The nanobody covers a surface built from several helices and their neighbouring loops, where oily and aromatic side chains lie beside a few charged ones. That surface belongs to an ArnR1-like winged helix-turn-helix domain-containing protein from unclassified Candidatus Methanoperedenaceae. Every structure and outcome here is a computer prediction, untested by experiment.

Target: MMMSIVDIENETEVLLKYLKEERDSGIENVRIEEFILEREGHIPVEMLNLLEMCGFVKLDKNTMKISITTYGLRWLELPTK

Starting nanobody: EVQLQASGGGLVQAGGSLRLSCAASGSYSLMVEGAWYRQSPGKERELVAKSRFEETYYADSVKGRFTISNDAAKNTVDLQMNSLKPEDTAVYYCNAGFVGRGGLLGLGEDVWGQGTQVTVSS

A model of the two together, with the target as the first chain:
């Protein structure tokens, strides 16, 4: 499934904001299953790979958890055009 | 458009130190990858050091002497050069990759800074 460039930015913002909110509430490492459930069952593998490749998240395959990085937090703070 | 500004070059005696700094302009982009290259007269440009997130790479000729560091808060990539040798004499160039806001999420080609001369005298 191919996403448009606008969909990619919007989805990135939504996903990173969710992880930030969890981190702010004390949950730094979120179970990937719970992360997917917040998206009503589906996040394309391509999206997870993109977030990791950009350095916005860290995926721990041993624990199956995901966390937002400093780069992800910094990206959220960038002004929008 | 992101621009890179390199600084910190100069003339130094062998055994001395210099710190090169490369800063990204603008507030719409985040540097996620930074690298330093160098070019001596008559030679091809070579990779000296590269940093991506927490991963670093160094050319064998500089390992243990040079340290690359990214600062996400300042949007900079720096190269600390210690124990300098005459063979380190070259023009040094920074190169960086970015992510950003807008419809492209920072997709694009890496950006090059202007060269800065480093000269190490005997």
């Amino acid at each position: 499934m191919m996403m448009s460039i606008v969909d990619i930015e919007n989805e990135t913002e939504v996903l990173l904001k969710y992880l930030k909110e969890e981190r702010d509430s004390g949950i730094e490492n979120v179970r990937i299953e719970e992360f997917i459930l917040e998206r009503e069952g589906h996040i394309p593998v391509e999206m997870l790979n993109l977030l990791e490749m950009c350095g916005f998240v860290k995926l721990d395959k041993n624990t199956m958890k995901i966390s937002i990085t400093t780069y992800g937090l910094r990206w959220l703070e960038l002004p929008t055009k | 458009e992101v621009q890179l500004q390199a600084s910190g070059g100069g003339l130094v005696q062998a055994g001395g130190s210099l710190r090169l700094s490369c800063a990204a302009s603008g507030s719409y982009s985040l540097m996620v990858e930074g690298a330093w290259y160098r070019q001596s007269p008559g030679k091809e440009r070579e990779l000296v050091a590269k940093s991506r997130f927490e991963e670093t790479y160094y050319a064998d000729s500089v390992k243990g002497r040079f340290t690359i560091s990214n600062d996400a808060a300042k949007n900079t990539v720096d190269l600390q050069m210690n124990s300098l040798k005459p063979e380190d004499t070259a023009v040094y160039y920074c190169n960086a990759g970015f992510v950003g806001r807008g419809g492209l999420l920072g997709l694009g080609e890496d950006v090059w800074g202007q060269g800065t001369q480093v000269t190490v005298s005997s």

Residues are numbered sequentially along each chain, without an antibody numbering scheme. Substitutions are always in the binder, and each design is compared with the running best, initially the starting nanobody.

Q: In CDR3, V99 rests on the target's C54 and F56, G100's backbone hydrogen-bonds to its W75, and L105 nestles among its I8, T12, L50 and W75. Would V99->H + G100->L + L105->R improve our hit?

A: No, a predicted setback, with no reliable binding pose. Putting a charge into L105's oily pocket is a plausible cause.

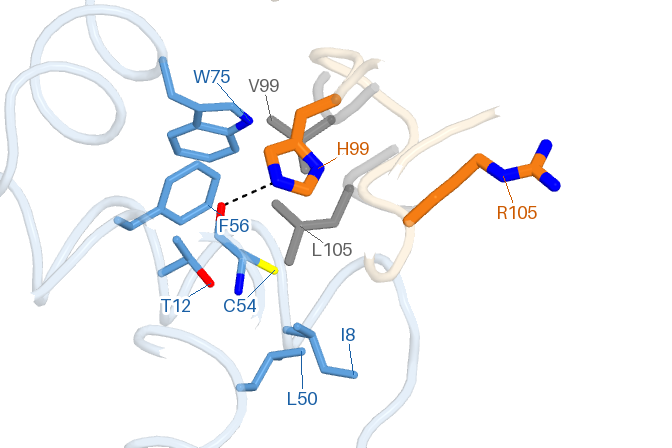
L105->R and V99->H near the target's L50, F56 and W75, with old side chains gray, new ones orange and target residues blue. Each close-up shows one of several predicted models, with close polar atoms joined by dashes; the text follows the consensus of the predictions, so the two can differ.

Q: CDR1's S27 grazes the target's L78 and P79, Y28 lies against its P79 and K81, and V99 against its C54 and F56. Is S27->G + Y28->G + V99->A a tighter or looser binder?

A: Neither; predicted affinity is about the same. G27 loses touch and G28 only brushes the target, while A99 still reaches its F56. The larger side chains seem dispensable.

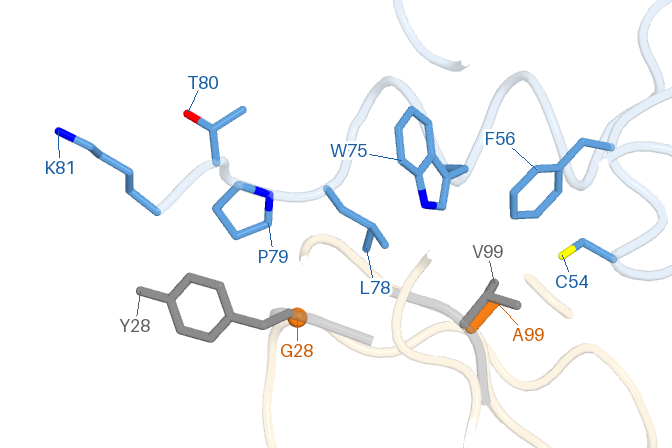
V99->A and Y28->G by the target's F56, P79 and K81.

Q: Y28 meets the target's P79 and K81, and CDR1's L30 its Y71, R74 and W75. CDR3's R101 forms salt bridges with the target's E9 and E13 and hydrogen bonds to its W75 and L76 backbone. What is the effect of Y28->Q + L30->W + R101->L?

A: Negative, strongly so in the prediction. No convincing complex forms. Leucine can supply none of arginine's polar links, though tryptophan may also crowd position 30.

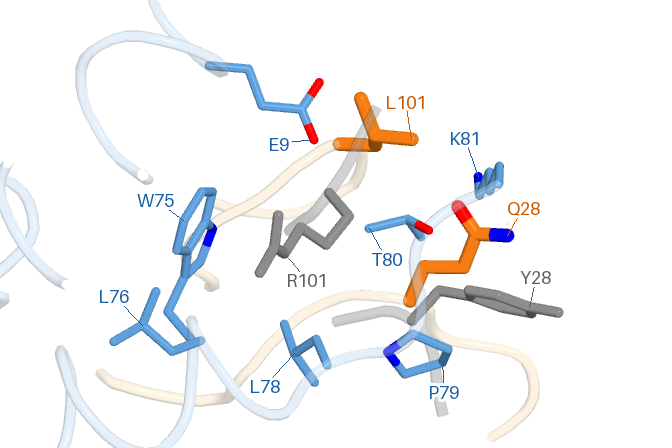
R101->L and Y28->Q overlaid on the earlier pose, near the target's E9, W75 and P79.

Q: L30 and CDR2's F53 both touch the target's Y71, R101 pairs with its glutamates, and L105 fills its pocket. Does L30->I + F53->S + R101->G + L105->D weaken binding?

A: Yes, it is predicted to be far weaker, with no dependable pose. Removing the salt bridges and burying an acid could each be costly.

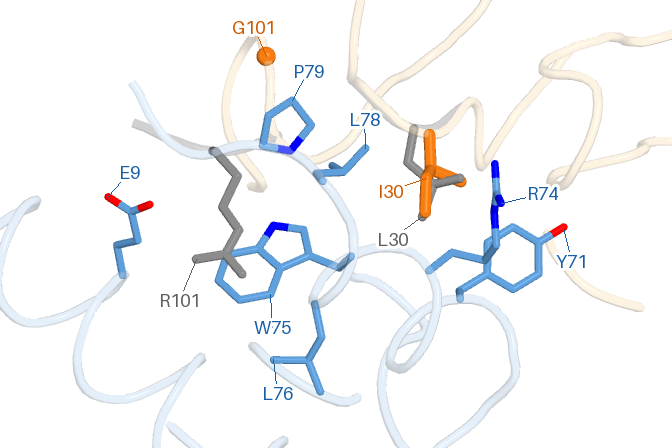
R101->G and L30->I overlaid on the earlier pose, near the target's E9, Y71 and W75.

Q: L30 and G100 contact the target's W75, F53 covers its C54, G55 and Y71, and CDR3's G103 skims its I5, V6 and E9. Would L30->P + F53->W + G100->A + G103->R be an improvement?

A: No, a large predicted setback. The binder finds no settled position. Proline may distort CDR1, or tryptophan may overfill position 53.

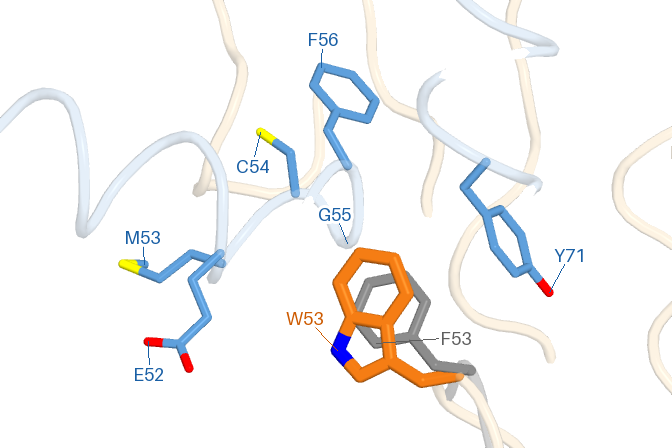
F53->W overlaid on the earlier pose, beside the target's C54, G55 and Y71.

Q: CDR1's S29 brushes the target's L78, R101 binds its E9 and E13, and L105 sits by its L50. Is S29->F + R101->Y + L105->S tighter or looser?

A: Much looser, by prediction, and without a credible pose. Tyrosine lacks the positive charge, and serine is probably too small and polar for the pocket.

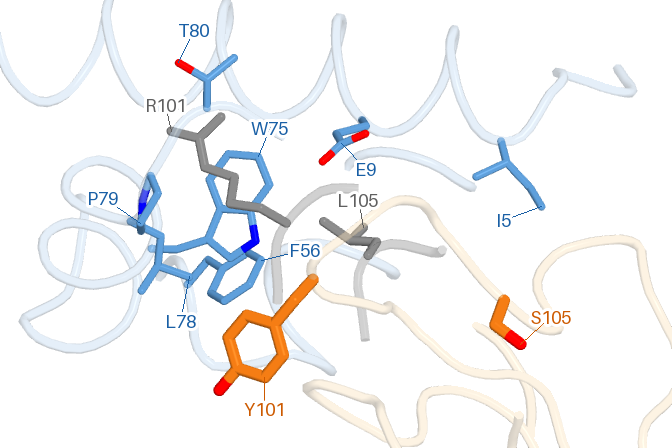
R101->Y and L105->S near the target's E9, F56 and W75.

Q: S27 and Y28 lie by the target's P79, G103 by its E9, and L105 in its pocket. What does S27->L + Y28->V + G103->K + L105->F do to binding?

A: The computed effect is strongly negative, leaving the pose uncertain. Phenylalanine is still oily, so its shape may matter, though any of these substitutions could contribute.

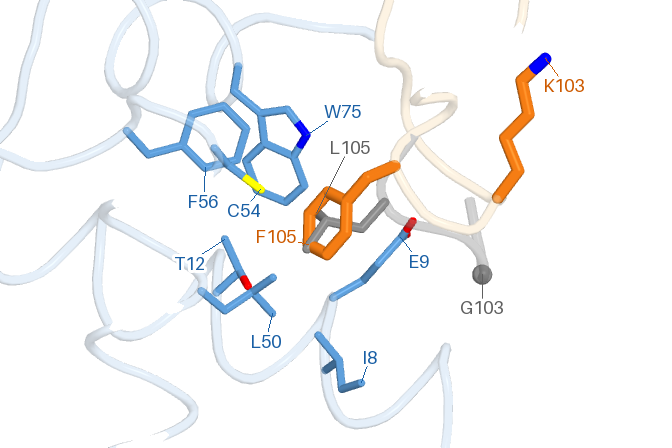
L105->F and G103->K near the target's E9, L50 and W75.

Q: Y28 leans on the target's P79 and K81, G103 skims its E9, and L105 contacts its I8, T12, L50 and W75. Does Y28->D + G103->S + L105->P make a weaker binder?

A: Yes, weaker in the model. D28 gains a salt bridge to the target's K81, but P105 reaches only its C54 and F56, and G100's hydrogen bond disappears. The vacated pocket probably outweighs the new charge pair.

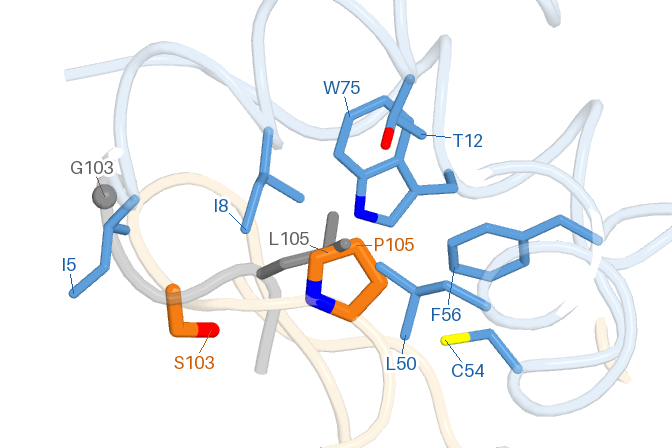
L105->P and G103->S by the target's I8, C54 and F56.

Q: CDR2's R52 hydrogen-bonds to the target's M53 backbone, the binder's E54 has no steady partner, and R101 holds the target's glutamates. Would R52->K + E54->D + R101->Y improve our hit?

A: No, a major predicted setback, with no trustworthy pose. The two CDR2 substitutions preserve charge, so suspicion falls mostly on losing R101.

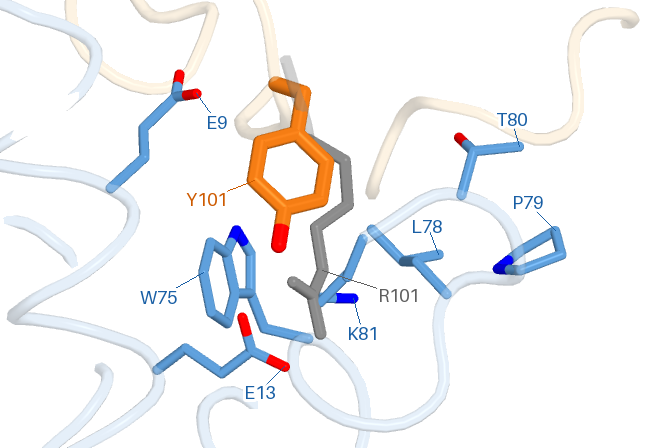
R101->Y near the target's E9, E13 and W75.

Q: In CDR2, F53 lies on the target's C54, G55 and Y71, while E54 and Y57 make no lasting contact. Is F53->A + E54->D + Y57->T tighter or looser?

A: Predicted tighter, and it becomes the running best. A53 just grazes the target's G55 and Y71, D54 approaches its K58, and T57 stays clear. Less bulk may let CDR2 settle, with an acid near the lysine, but the contacts alone do not explain the gain.

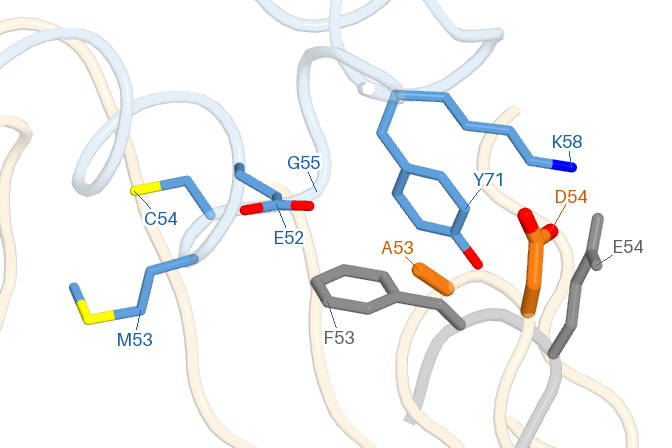
F53->A and E54->D beside the target's G55, K58 and Y71.

Q: G100's backbone bonds to the target's W75, G103 grazes its I8 and E9, and CDR3's L104 now has no steady contact. What is the effect of G100->W + G103->S + L104->G?

A: Positive in the prediction, so all three are carried forward. S103 and G104 both make backbone hydrogen bonds to the target's E9, and L30 extends onto its F56 and L78. W100 touches only lightly. Glycine's flexibility may help the loop wrap around the glutamate.

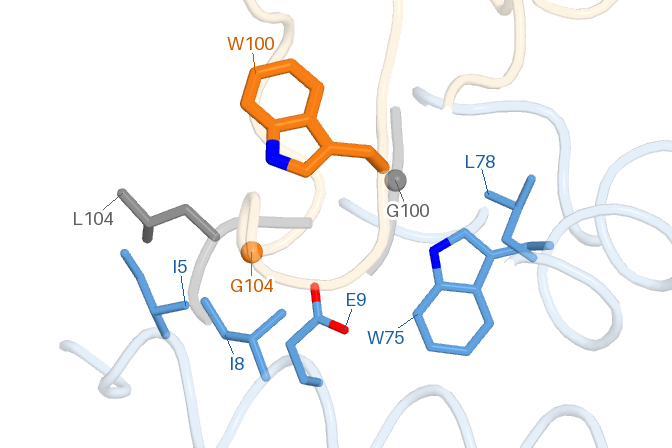
L104->G and G100->W near the target's E9, W75 and L78.

Q: S29 and M31 in CDR1 brush the target's L78 and Y71 respectively, and CDR3's G106 stays clear. Does S29->K + M31->I + G106->T weaken binding?

A: No, predicted binding is essentially unchanged, and the running best stays. I31 still brushes the target's Y71, while K29 and T106 find no partner, as might be expected at the interface's fringe.

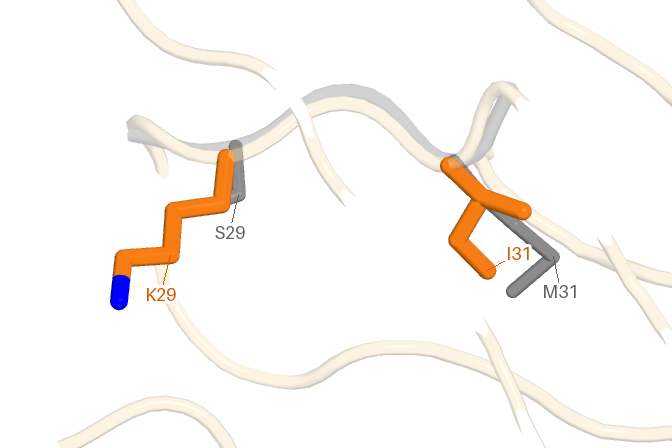
M31->I and S29->K, with no target residue close enough to draw.

Q: A53 skims the target's G55, G104 bonds to its E9, and L105 fills the pocket, now including its C54 and F56. Would A53->I + G104->M + L105->S be an improvement?

A: No, a large computed setback. I53 meets the target's G55 and Y71, and M104 takes over much of the pocket as S105 withdraws. That apparently shifts the loop at a price, since position 104 loses its hydrogen bond and R101 loses one too.

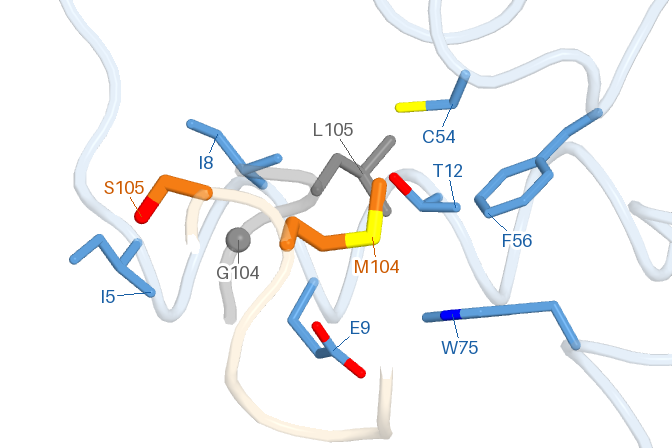
G104->M and L105->S by the target's E9, F56 and W75.

Q: L30 sits among the target's F56, Y71, R74, W75 and L78, V99 lightly touches its F56, and G104 bonds to its E9. Is L30->R + V99->L + G104->E tighter or looser?

A: Far looser, the model predicts, with no clear pose. Repulsion is a likely factor, as R30 would be near the target's R74 and E104 near its E9.

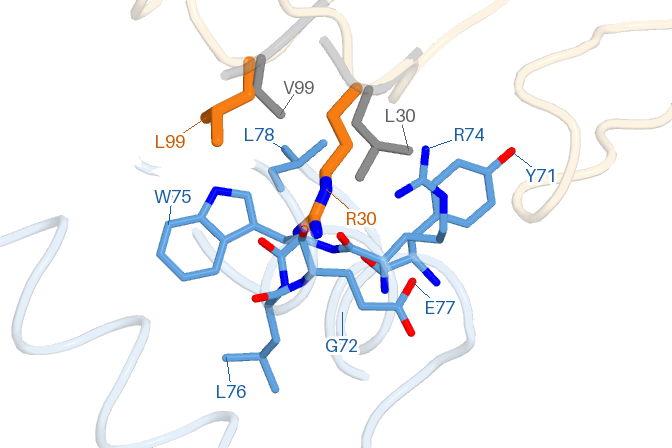
L30->R and V99->L overlaid on the earlier pose, near the target's Y71, R74 and W75.

Q: S27, Y28 and S29 now just graze the target around L78 and P79, and CDR3's L107 has no steady contact. What is the effect of S27->H + Y28->D + S29->K + L107->I?

A: Positive, as computed, making this the running best. D28 settles on the target's P79, I107 brushes its M53, and V99 regains its F56. H27 and K29 remain peripheral. These small shifts give no clear explanation for the gain.

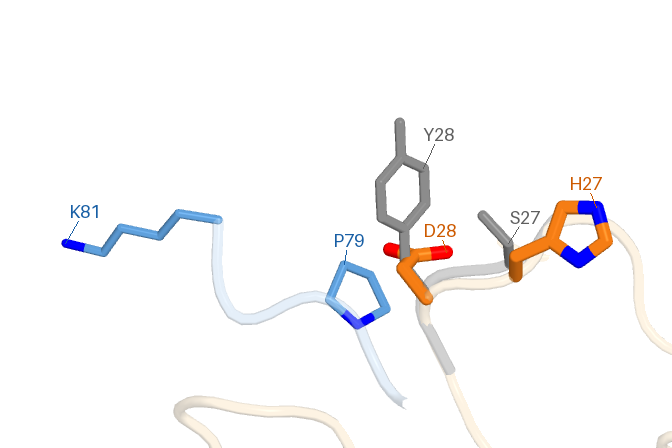
Y28->D and S27->H beside the target's P79 and K81.

Q: L30 contacts the target's aromatic cluster, R52 its M53 backbone, and L105 its pocket around L50 and L51. Does L30->G + R52->M + L105->F weaken binding?

A: Yes, greatly in the prediction, and no firm pose emerges. Glycine would leave a cavity, methionine cannot donate arginine's hydrogen bond, and phenylalanine may fit poorly.

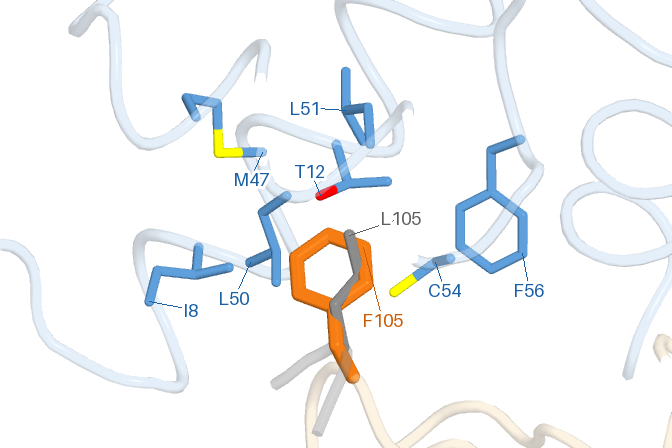
L105->F near the target's L50, L51 and F56.

Q: L30 and W100 both touch the target's W75 and L78, while G102 and G104 bond to its E9 through their backbones. Would L30->Q + W100->H + G102->I + G104->D improve our hit?

A: No, a severe predicted setback, without a reliable complex. Glutamine brings polarity to an oily patch, and replacing the glycines may disrupt the turn around the glutamate.

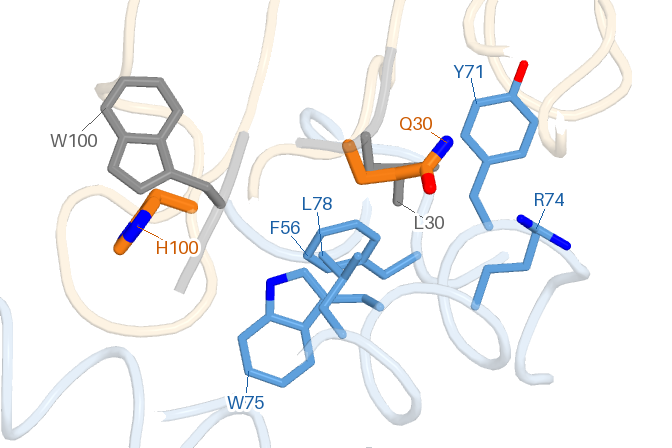
L30->Q and W100->H overlaid on the earlier pose, near the target's F56, Y71 and W75.

Q: V99 rests on the target's F56, R101 pairs with its E13 and bonds to its W75 and L76 backbone, and L105 occupies its pocket. Is V99->Y + R101->H + L105->F tighter or looser?

A: Predicted to be much looser. Y99 and F105 contact the target extensively, and H101 bonds to its W75 and L78 backbone, but the salt bridge is gone. Aromatic packing seemingly cannot replace it.

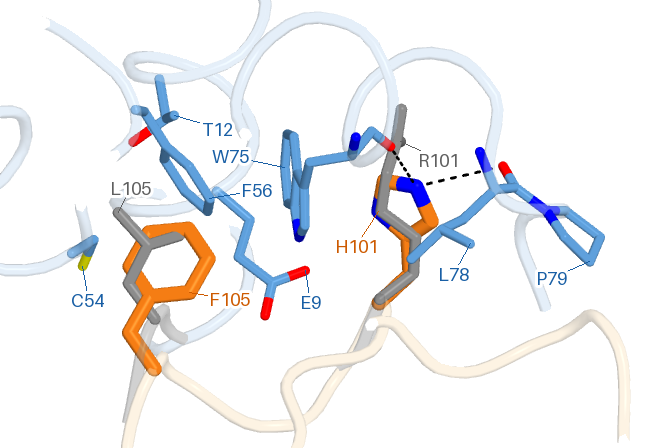
L105->F and R101->H by the target's E9, F56 and W75.

Q: L30 and V99 both touch the target's F56, and G104 bonds to its E9. What is the effect of L30->I + V99->I + G104->M?

A: Negative, according to the model. M104 keeps the hydrogen bond, I99 adds the target's C54, and new bonds form to its R74. However, I30 loses the target's F56, and R52 lets go of its M53. The branched isoleucines may nudge the binder out of register.

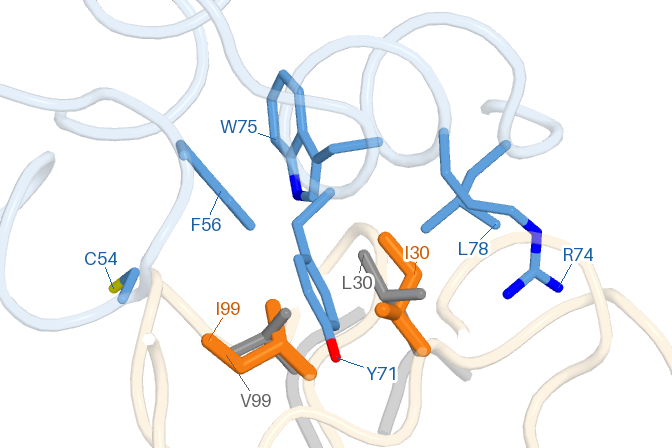
L30->I and V99->I near the target's C54, F56 and Y71.

The overall best carries S27->H + Y28->D + S29->K + F53->A + E54->D + Y57->T + G100->W + G103->S + L104->G + L107->I. It is predicted to bind far better than the start, with a confidently modelled interface.

Its sequence: EVQLQASGGGLVQAGGSLRLSCAASGHDKLMVEGAWYRQSPGKERELVAKSRADETTYADSVKGRFTISNDAAKNTVDLQMNSLKPEDTAVYYCNAGFVWRGSGLGIGEDVWGQGTQVTVSS

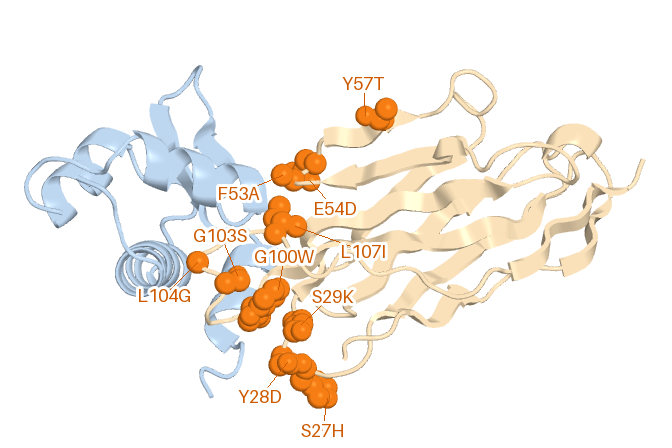
The final complex, with the target pale blue, the binder pale orange and side chains that differ from the start as orange spheres.

The predictions favor three anchors on the binder. Arginine at 101 pairs with the target's E13 and bonds to its W75 and L76 backbone. Leucine at 105 fills the pocket lined by the target's T12, L50, L51, C54, F56 and W75. Leucine at 30 lies among the target's F56, Y71, R74, W75 and L78. Every design replacing one of these fares worse, although always alongside other substitutions.

Around them, the models favor a compact glycine-serine-glycine turn at 102 to 104, offering its backbone to the target's E9. In CDR2 they favor R52 for the target's M53 backbone, a small residue at 53, and D54 for a salt bridge with the target's K58. Framework residues N70 and A72 add packing on the target's Y71, while binder positions 27 to 29 tolerate variety.

The predictions argue against losing the charge at 101, placing polar residues, proline or aromatic rings at 30 or 105, and adding bulk or acids at 104.